Researcher: This site on a cupin from Bacteroidota mixes exposed leucines with charged aspartates and lysines. How does a nanobody cover the greasy side chains while giving the charged ones suitable partners?

The target sequence is MIIKDILDQLTLSDRPVARVIRSSPQFKTLIIALKAGMVWPNHKATLPTILIVTEGSVVYKKGDRQVQLNKHDDYQIPVDIIHSLKAEEDSICILIQG

The starting nanobody is QVQLVESGGGLVQAGGSLRLSCAASGFTSPINSAAWYRQAPGKEREWVAAIIFRNGEIKYADSVKGRFTISRDNAKNTVYLQMNSLKPEDTAVYYCYVTSYRQYWGQGTQVTVSA

Structure prediction before any mutation:
């Protein structure tokens, strides 16, 4: 019930939400959900990350650069680079780290 | 086709009450949760109240606690917002938000509270 659970969590939240799907010493898989207009604020990834947009669209921002990611797009987020995500539409993303 | 239709908005004097309804139709999967949002002119959309269908968990924004009540009628596939002791600050377009495997928004209903 991964999708239903993250969306219930989002329904109760005024901020973007995340859940760990699976974790091991080498890998961590997350799901995140945002309503349109929500921002995941500036942060750094501590592991190499693949972001996959499964629903909606988000803008990845690094410094002055912006990359729009639509449904079914993927993007590699490098370690230790400050970035943020803004949802242009109601969005669900999967993050694979490791 | 999925539709969410809000109704029950209107003009009311401060201290009055309104009951908003959100009728959901065209869903092929059960509704999991619902919320009400509102947006006043020149402001960001504000979360107001939410209900989780499977366990009945309810939360309210601090600004409406004790005055607003969210509820549902499973037989009618409808979500309600009872708004009591209305204030001019409650003036906004109110939006129904519903989840299943996706997020869905209604088109909004205007609530205007006059002094």
């Amino acid at each position: 019930m991964i999708i239903k659970d993250i969306l219930d969590q989002l329904t109760l939240s005024d901020r973007p939400v995340a859940r760990v799907i699976r974790s091991s010493p080498q890998f961590k898989t997350l799901i995140i959900a945002l309503k349109a207009g929500m921002v995941w604020p500036n942060h750094k990834a501590t592991l190499p990350t693949i972001l996959i947009v499964t629903e909606g669209s988000v803008v990845y921002k690094k410094g002055d650069r912006q990359v729009q990611l639509n449904k079914h797009d993927d993007y590699q987020i490098p370690v230790d680079i400050i970035h943020s995500l803004k949802a242009e539409e109601d969005s669900i993303c999967i993050l694979i780290q490791g | 086709q999925v539709q969410l239709v809000e109704s029950g908005g209107g003009l009311v004097q401060a201290g009055g009450s309104l009951r908003l309804s959100c009728a959901a139709s065209g869903f092929t999967s059960p509704i999991n949760s619902a919320a009400w949002y509102r947006q006043a002119p020149g402001k960001e959309r504000e979360w107001v109240a939410a209900i989780i269908f499977r366990n009945g968990e309810i939360k309210y924004a601090d600004s409406v606690k004790g005055r607003f009540t969210i509820s549902r009628d499973n037989a009618k596939n409808t979500v309600y917002l009872q708004m009591n002791s209305l204030k001019p600050e409650d003036t906004a377009v109110y939006y129904c938000y519903v989840t299943s495997y996706r997020q869905y928004w209604g088109q909004g209903t205007q609530v205007t509270v006059s002094a």

Modeller: In the starting model, with each chain numbered sequentially, binder Ile52, Thr99 and Gln103 cover a helical patch around target Leu7 and Leu12. Binder Arg54 pairs with target Asp5 and Asp8, while framework aromatics reach target Lys35 and Asp90. All structures and outcomes here are computed, so "better" means a better predicted interface, untested by experiment.

Researcher: Would A50K+I52A+Y101F be a step backward for this binder?

Modeller: Yes, predicted binding worsens sharply. In CDR2, Ala50 and Ile52 rest on target Thr11 and Leu12, while Tyr101 in CDR3 meets target Lys4. The variant has no reliable placement. Crowding by lysine or lost hydrophobic cover could be responsible.

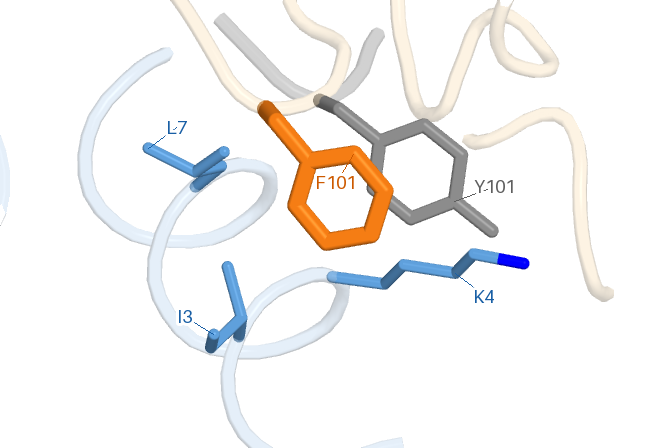
Y101F is shown near target Ile3, Lys4 and Leu7, with the old side chain gray, the new one orange and target residues blue. Throughout, dashed lines are the polar contacts of just the one model drawn; the text counts only contacts that most of the models share.

Researcher: True or false: the N32Y variant and the starting design bind about equally?

Modeller: False; the variant is predicted to bind far worse. Asn32 in CDR1 lies against target Lys4, and with tyrosine no dependable complex emerges. The long phenolic side chain may not fit beside the helix.

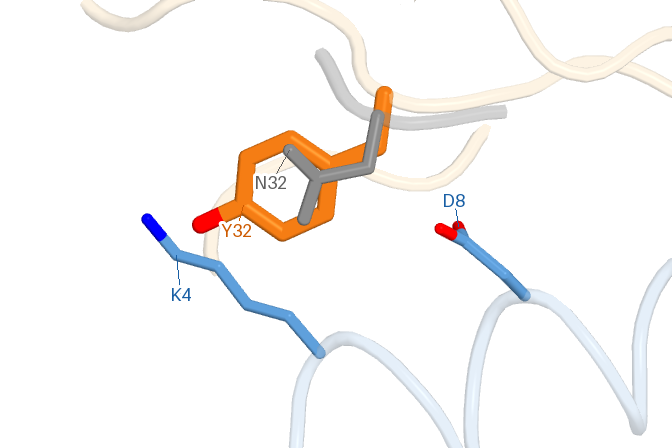
N32Y is shown with target Lys4 and Asp8.

Researcher: Is binding diminished by R54W+Y101H+R102Q?

Modeller: Yes, in the prediction. Glutamine removes a positive charge near target Lys71, but tryptophan cannot replace Arg54's salt bridges to target Asp5 and Asp8. That loss is a plausible cause, though the docking is uncertain and the ring against target Lys4 changes too.

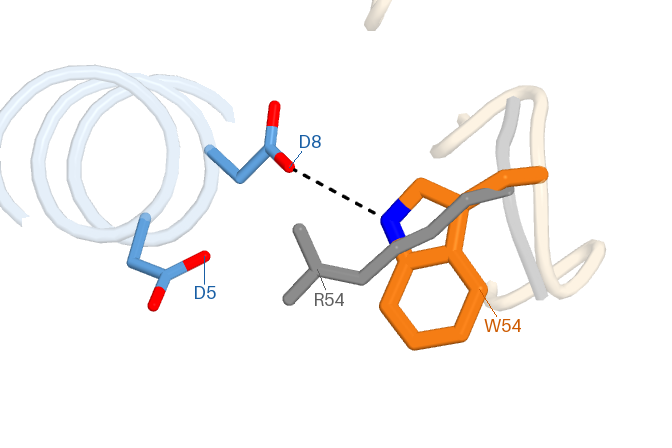
R54W is shown with target Asp5 and Asp8.

Researcher: Is the binder improved by T99Y?

Modeller: It appears not; modelled binding worsens. Thr99 in CDR3 sits against target Leu7, and the variant cannot be placed with confidence. A large ring probably needs more room than threonine leaves.

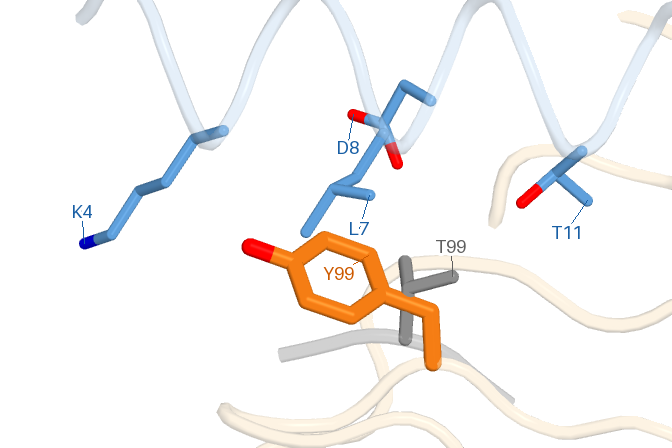
T99Y is shown with target Lys4, Leu7, Asp8 and Thr11.

Researcher: Would R54D+S100R+R102P set the binder back?

Modeller: Yes, predicted binding falls, leaving no trustworthy geometry. Aspartate puts a negative charge where Arg54 pairs with two target aspartates, which suggests repulsion. But CDR3 also gains a proline near target Lys71 and an arginine where Ser100 grazes target Lys4 and Leu7, so the cause stays open.

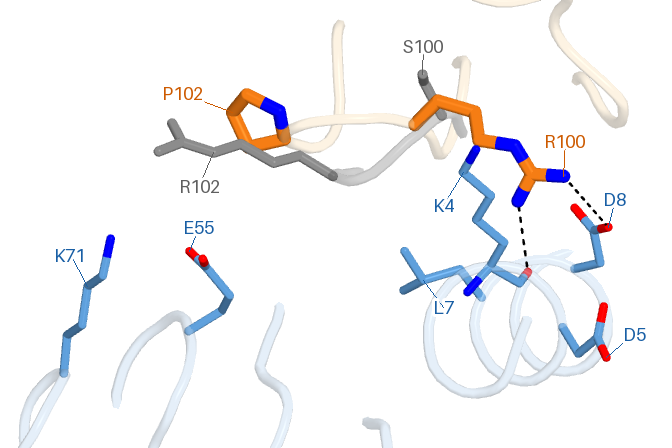
S100R+R102P is shown with target Lys4, Leu7, Glu55 and Lys71.

Researcher: Suppose I claim S33K leaves binding about equal. True or false?

Modeller: False; computed binding is much worse. Ser33 in CDR1 hydrogen-bonds to target Asp8 and Thr11. Lysine might seem a good partner for aspartate, yet no convincing arrangement appears. The space probably suits a short hydroxyl side chain.

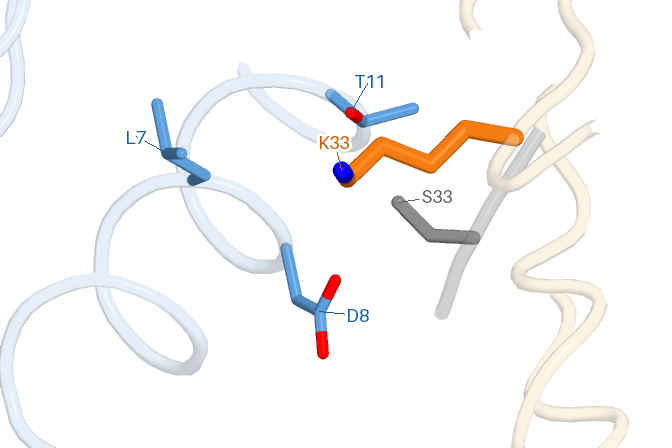
S33K is shown with target Leu7, Asp8 and Thr11.

Researcher: Does Q103P diminish binding?

Modeller: Yes, it is predicted to. Gln103 in CDR3 leans on target Leu7 and Asp90. The variant's contacts are unresolved, but proline has less reach and may distort the loop.

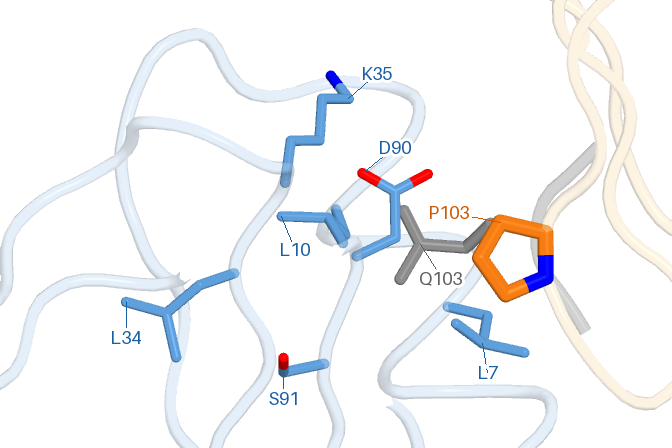
Q103P is shown with target Leu7, Leu10, Asp90 and Ser91.

Researcher: Does Y97W+Y101G+Q103M improve the binder?

Modeller: It appears so; predicted binding improves, and this becomes the current lead. Trp97 keeps tyrosine's contacts with target Thr11 and Lys35, reaches Leu10 and hydrogen-bonds to Asp90. Flexible, nonpolar Met103 retains target Leu7 and Asp90 and adds Ser91 and Ile92. Gly101 gives up the packing against target Lys4. Broader coverage around Asp90 may explain the gain, but no single change can claim it.

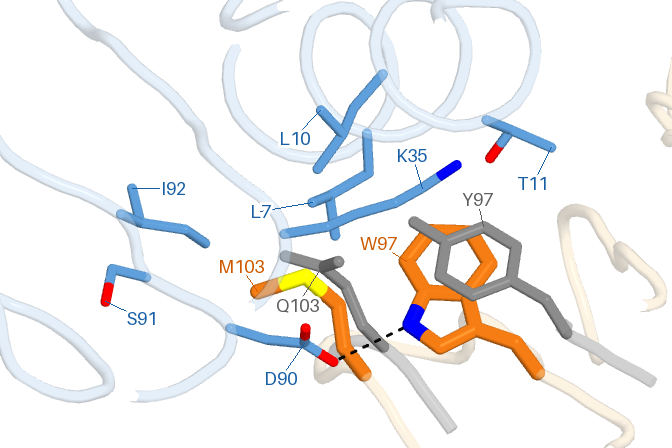
Y97W+Q103M is shown with target Leu7, Leu10, Thr11, Lys35, Asp90 and Ile92.

Researcher: From that lead, would S33R+I52T+W97Y be a step backward?

Modeller: Yes, a large one in predicted binding, with no credible docking. Arginine replaces the serine bonded to target Thr11, threonine offers target Leu12 less hydrophobic surface, and tyrosine displaces the indole bonded to target Asp90. Any of these could hurt.

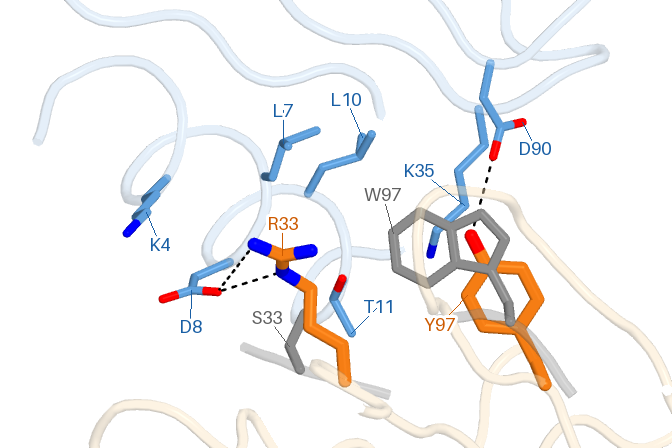
S33R+W97Y is shown with target Asp8, Thr11, Lys35 and Asp90.

Researcher: The G101N variant and the current lead bind about equally: true or false?

Modeller: True, as modelled, so Gly101 stays. Both residues only brush target Ile3 and Leu7, and the added amide apparently finds nothing useful to do.

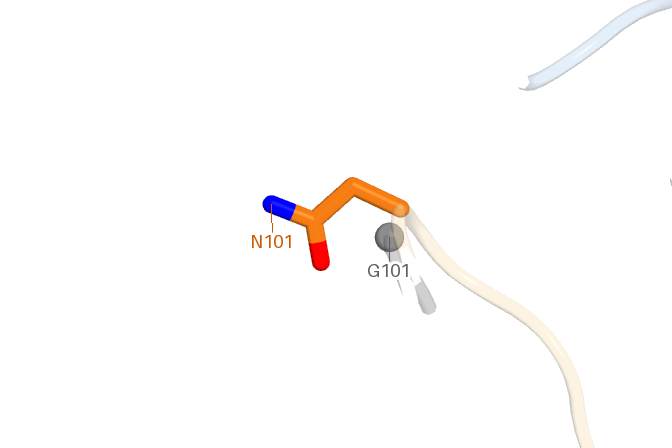
G101N is shown with no target residue close enough to draw.

Researcher: Is binding diminished in the I52V variant?

Modeller: No; predicted binding is enhanced, and Val52 joins the current lead. Valine touches the same target residues, Asp8, Thr11 and Leu12, so the contacts don't explain the gain. A slightly smaller branched hydrophobe may simply fit more comfortably.

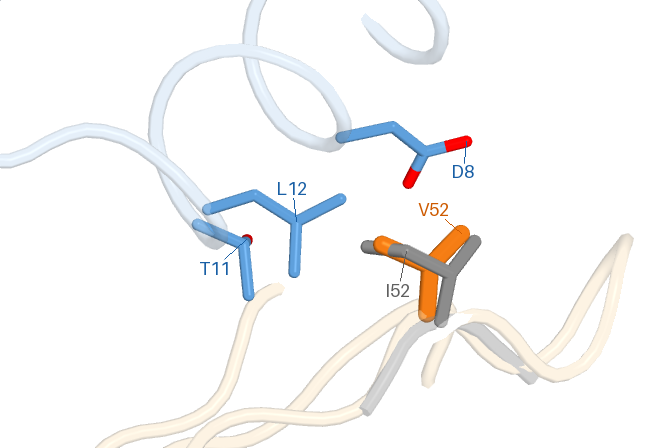
I52V is shown with target Asp8, Thr11 and Leu12.

Researcher: Is A34P an improvement?

Modeller: It appears not; computed binding drops steeply. Like alanine, proline at this CDR1 position scarcely reaches target Thr11. Elsewhere, binder Ser33 switches its hydrogen bond from target Thr11 to Asp8, binder Trp47 bonds to the Thr11 backbone, and binder Arg54 meets target Lys4. Proline's rigid backbone may shift the interface unfavorably despite those additions.

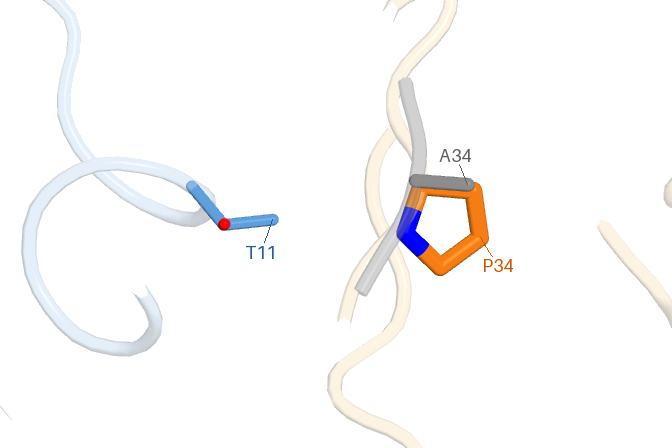
A34P is shown with target Thr11.

Researcher: Would A34G be a step backward?

Modeller: No, a predicted step forward, and the current lead takes Gly34. It too only grazes target Thr11, so the contacts offer no explanation. Extra backbone freedom or reduced bulk might help its neighbors settle.

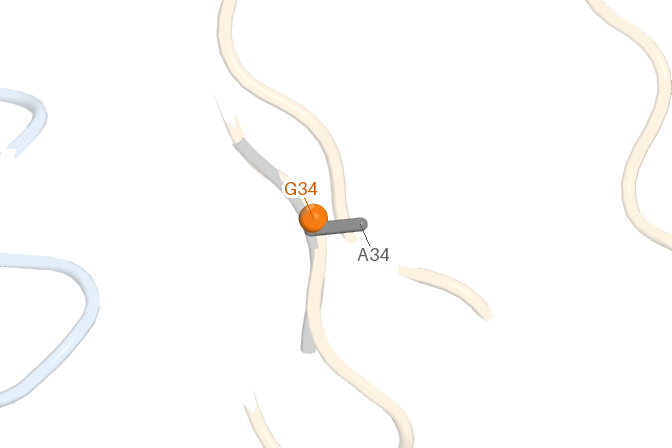
A34G is shown with no target residue close enough to draw.

Researcher: True or false: G34A+R54K+W97Y binds about as well as the current lead?

Modeller: False; it is expected to bind worse. Binder Lys54 bridges only to target Asp5, losing Asp8, and Tyr97 keeps its packing but lacks the bond to target Asp90. Elsewhere, binder Ser33 and Trp47 gain hydrogen bonds, while Lys59 loses its bond to the target Leu12 backbone. This step also undoes the favorable glycine, so the lost polar contacts may be only part of the cause.

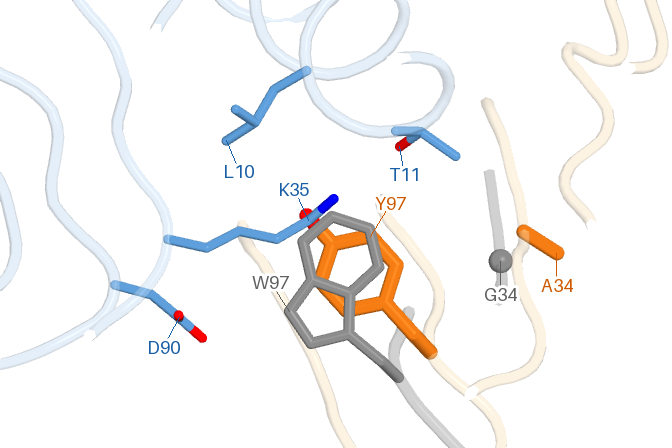
G34A+W97Y is shown with target Leu10, Thr11, Lys35 and Asp90.

Researcher: Is binding diminished by R102I?

Modeller: No, it is undiminished in the model, though no better, so Arg102 stays. In the current lead this arginine forms a salt bridge with target Glu55 but lies near target Lys71. Isoleucine still touches Glu55, while binder Met103 slips off target Ser91. Losing an attraction and a repulsion together may roughly cancel.

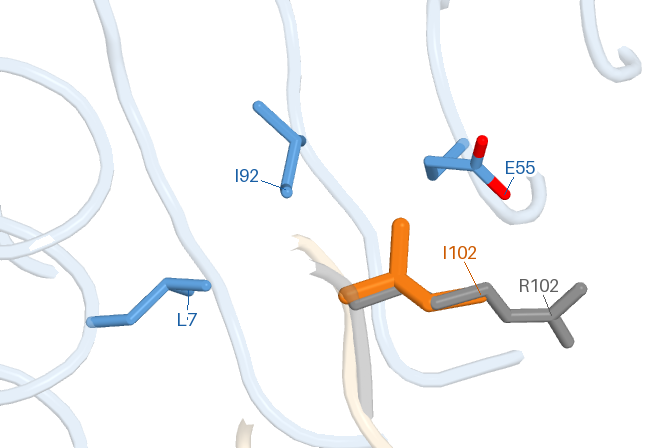
R102I is shown with target Leu7, Glu55 and Ile92.

Researcher: Is the binder improved by N32H+R54K+R102I?

Modeller: It appears not; predicted binding hardly changes, and the current lead stands. Lys54 has no lasting target contact, and Ile102 again forfeits the salt bridge to target Glu55. However, His32 keeps target Lys4, adds Leu7 and hydrogen-bonds to Asp8, which also gains a bond from binder Ser33. These new partners for Asp8 may offset the loss of Arg54.

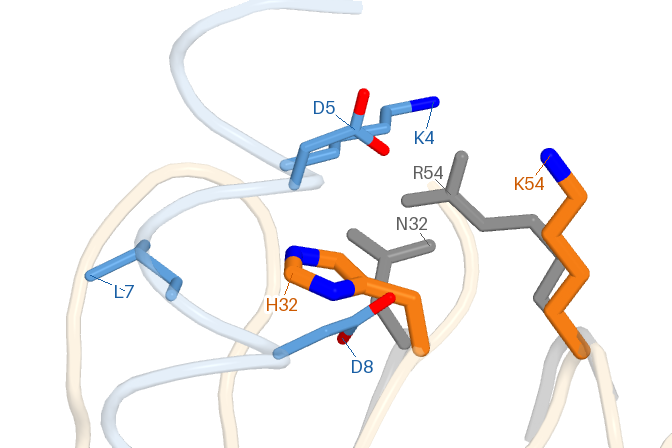
N32H+R54K is shown with target Lys4, Asp5, Leu7 and Asp8.

Researcher: Would V52A+R54F+R102L set the binder back?

Modeller: Yes, modelled binding worsens greatly. Ala52 keeps target Leu12 but loses Asp8. Phe54 lies across target Lys4, Asp5 and Asp8, and the CDR2 backbone gains hydrogen bonds to Asp8, yet the salt bridges from positions 54 and 102 vanish. Binder Asn32 also leaves target Lys4, and Lys59 loses its hydrogen bond. The new contacts seem unable to repay these combined losses.

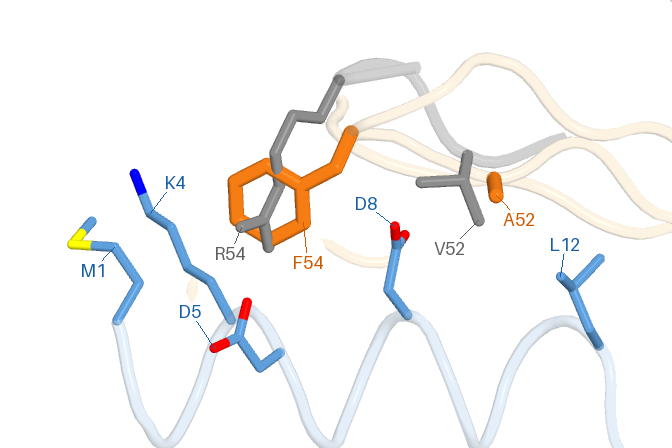
V52A+R54F is shown with target Lys4, Asp5, Asp8 and Leu12.

Researcher: N32Q+S33D+T99L roughly matches the current lead: true or false?

Modeller: False; predicted binding is far worse, and the variant's placement is uncertain. The original residues touch target Lys4, Thr11 and Leu7, respectively. All three replacements are larger, and Asp33 brings negative charge near target Asp8, so crowding and repulsion are both plausible.

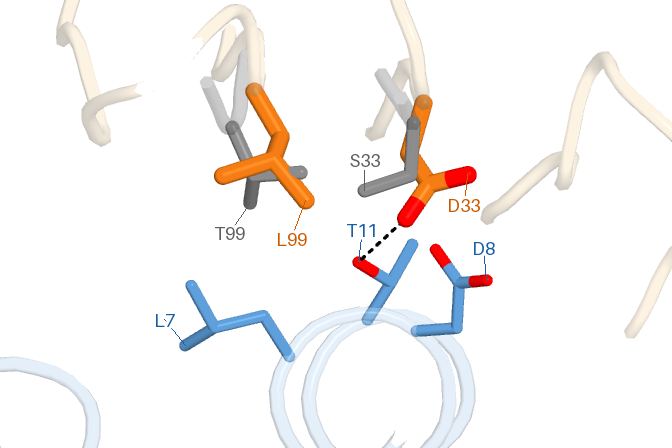
S33D+T99L is shown with target Leu7, Asp8 and Thr11.

Researcher: Which design comes out best overall?

Modeller: The one carrying A34G+I52V+Y97W+Y101G+Q103M. It is predicted to bind far better than the start, with moderate confidence in its interface.

Its sequence is QVQLVESGGGLVQAGGSLRLSCAASGFTSPINSGAWYRQAPGKEREWVAAIVFRNGEIKYADSVKGRFTISRDNAKNTVYLQMNSLKPEDTAVYYCWVTSGRMYWGQGTQVTVSA

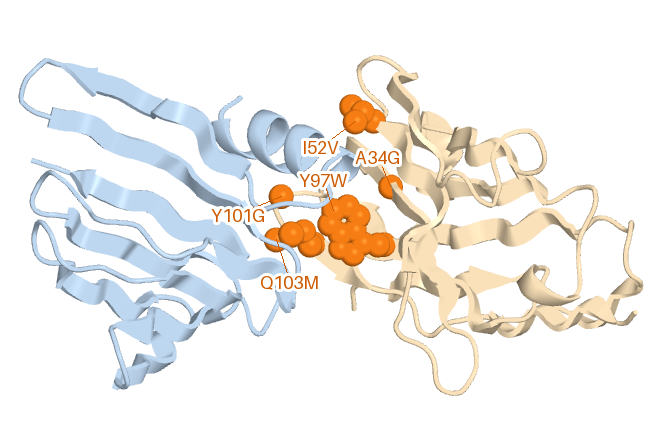
The final complex is shown with the target pale blue, the binder pale orange and side chains that differ from the start as orange spheres.

Researcher: What does this target want from a binder?

Modeller: The predictions favor compact binder residues along the target helix: Ser33 bonding to Thr11, Thr99 against Leu7, and Val52 against Asp8 and Leu12, with glycine at binder position 34. The target's Asp5 and Asp8 suit Arg54, although other hydrogen-bond donors may compensate for its absence. Around target Lys35, Asp90 and Ile92, larger side chains are favored: Trp97 and Met103, which arrive together, supported by framework Tyr37 and Trp105. Binder positions 101 and 102 tolerate some variation.

The predictions disfavor long or charged residues at binder position 33, tyrosine at 32 or 99, and proline at 34 or 103. Alanine or threonine at 52 and acidic or aromatic residues at 54 also look unfavorable, though that evidence comes only from combined changes.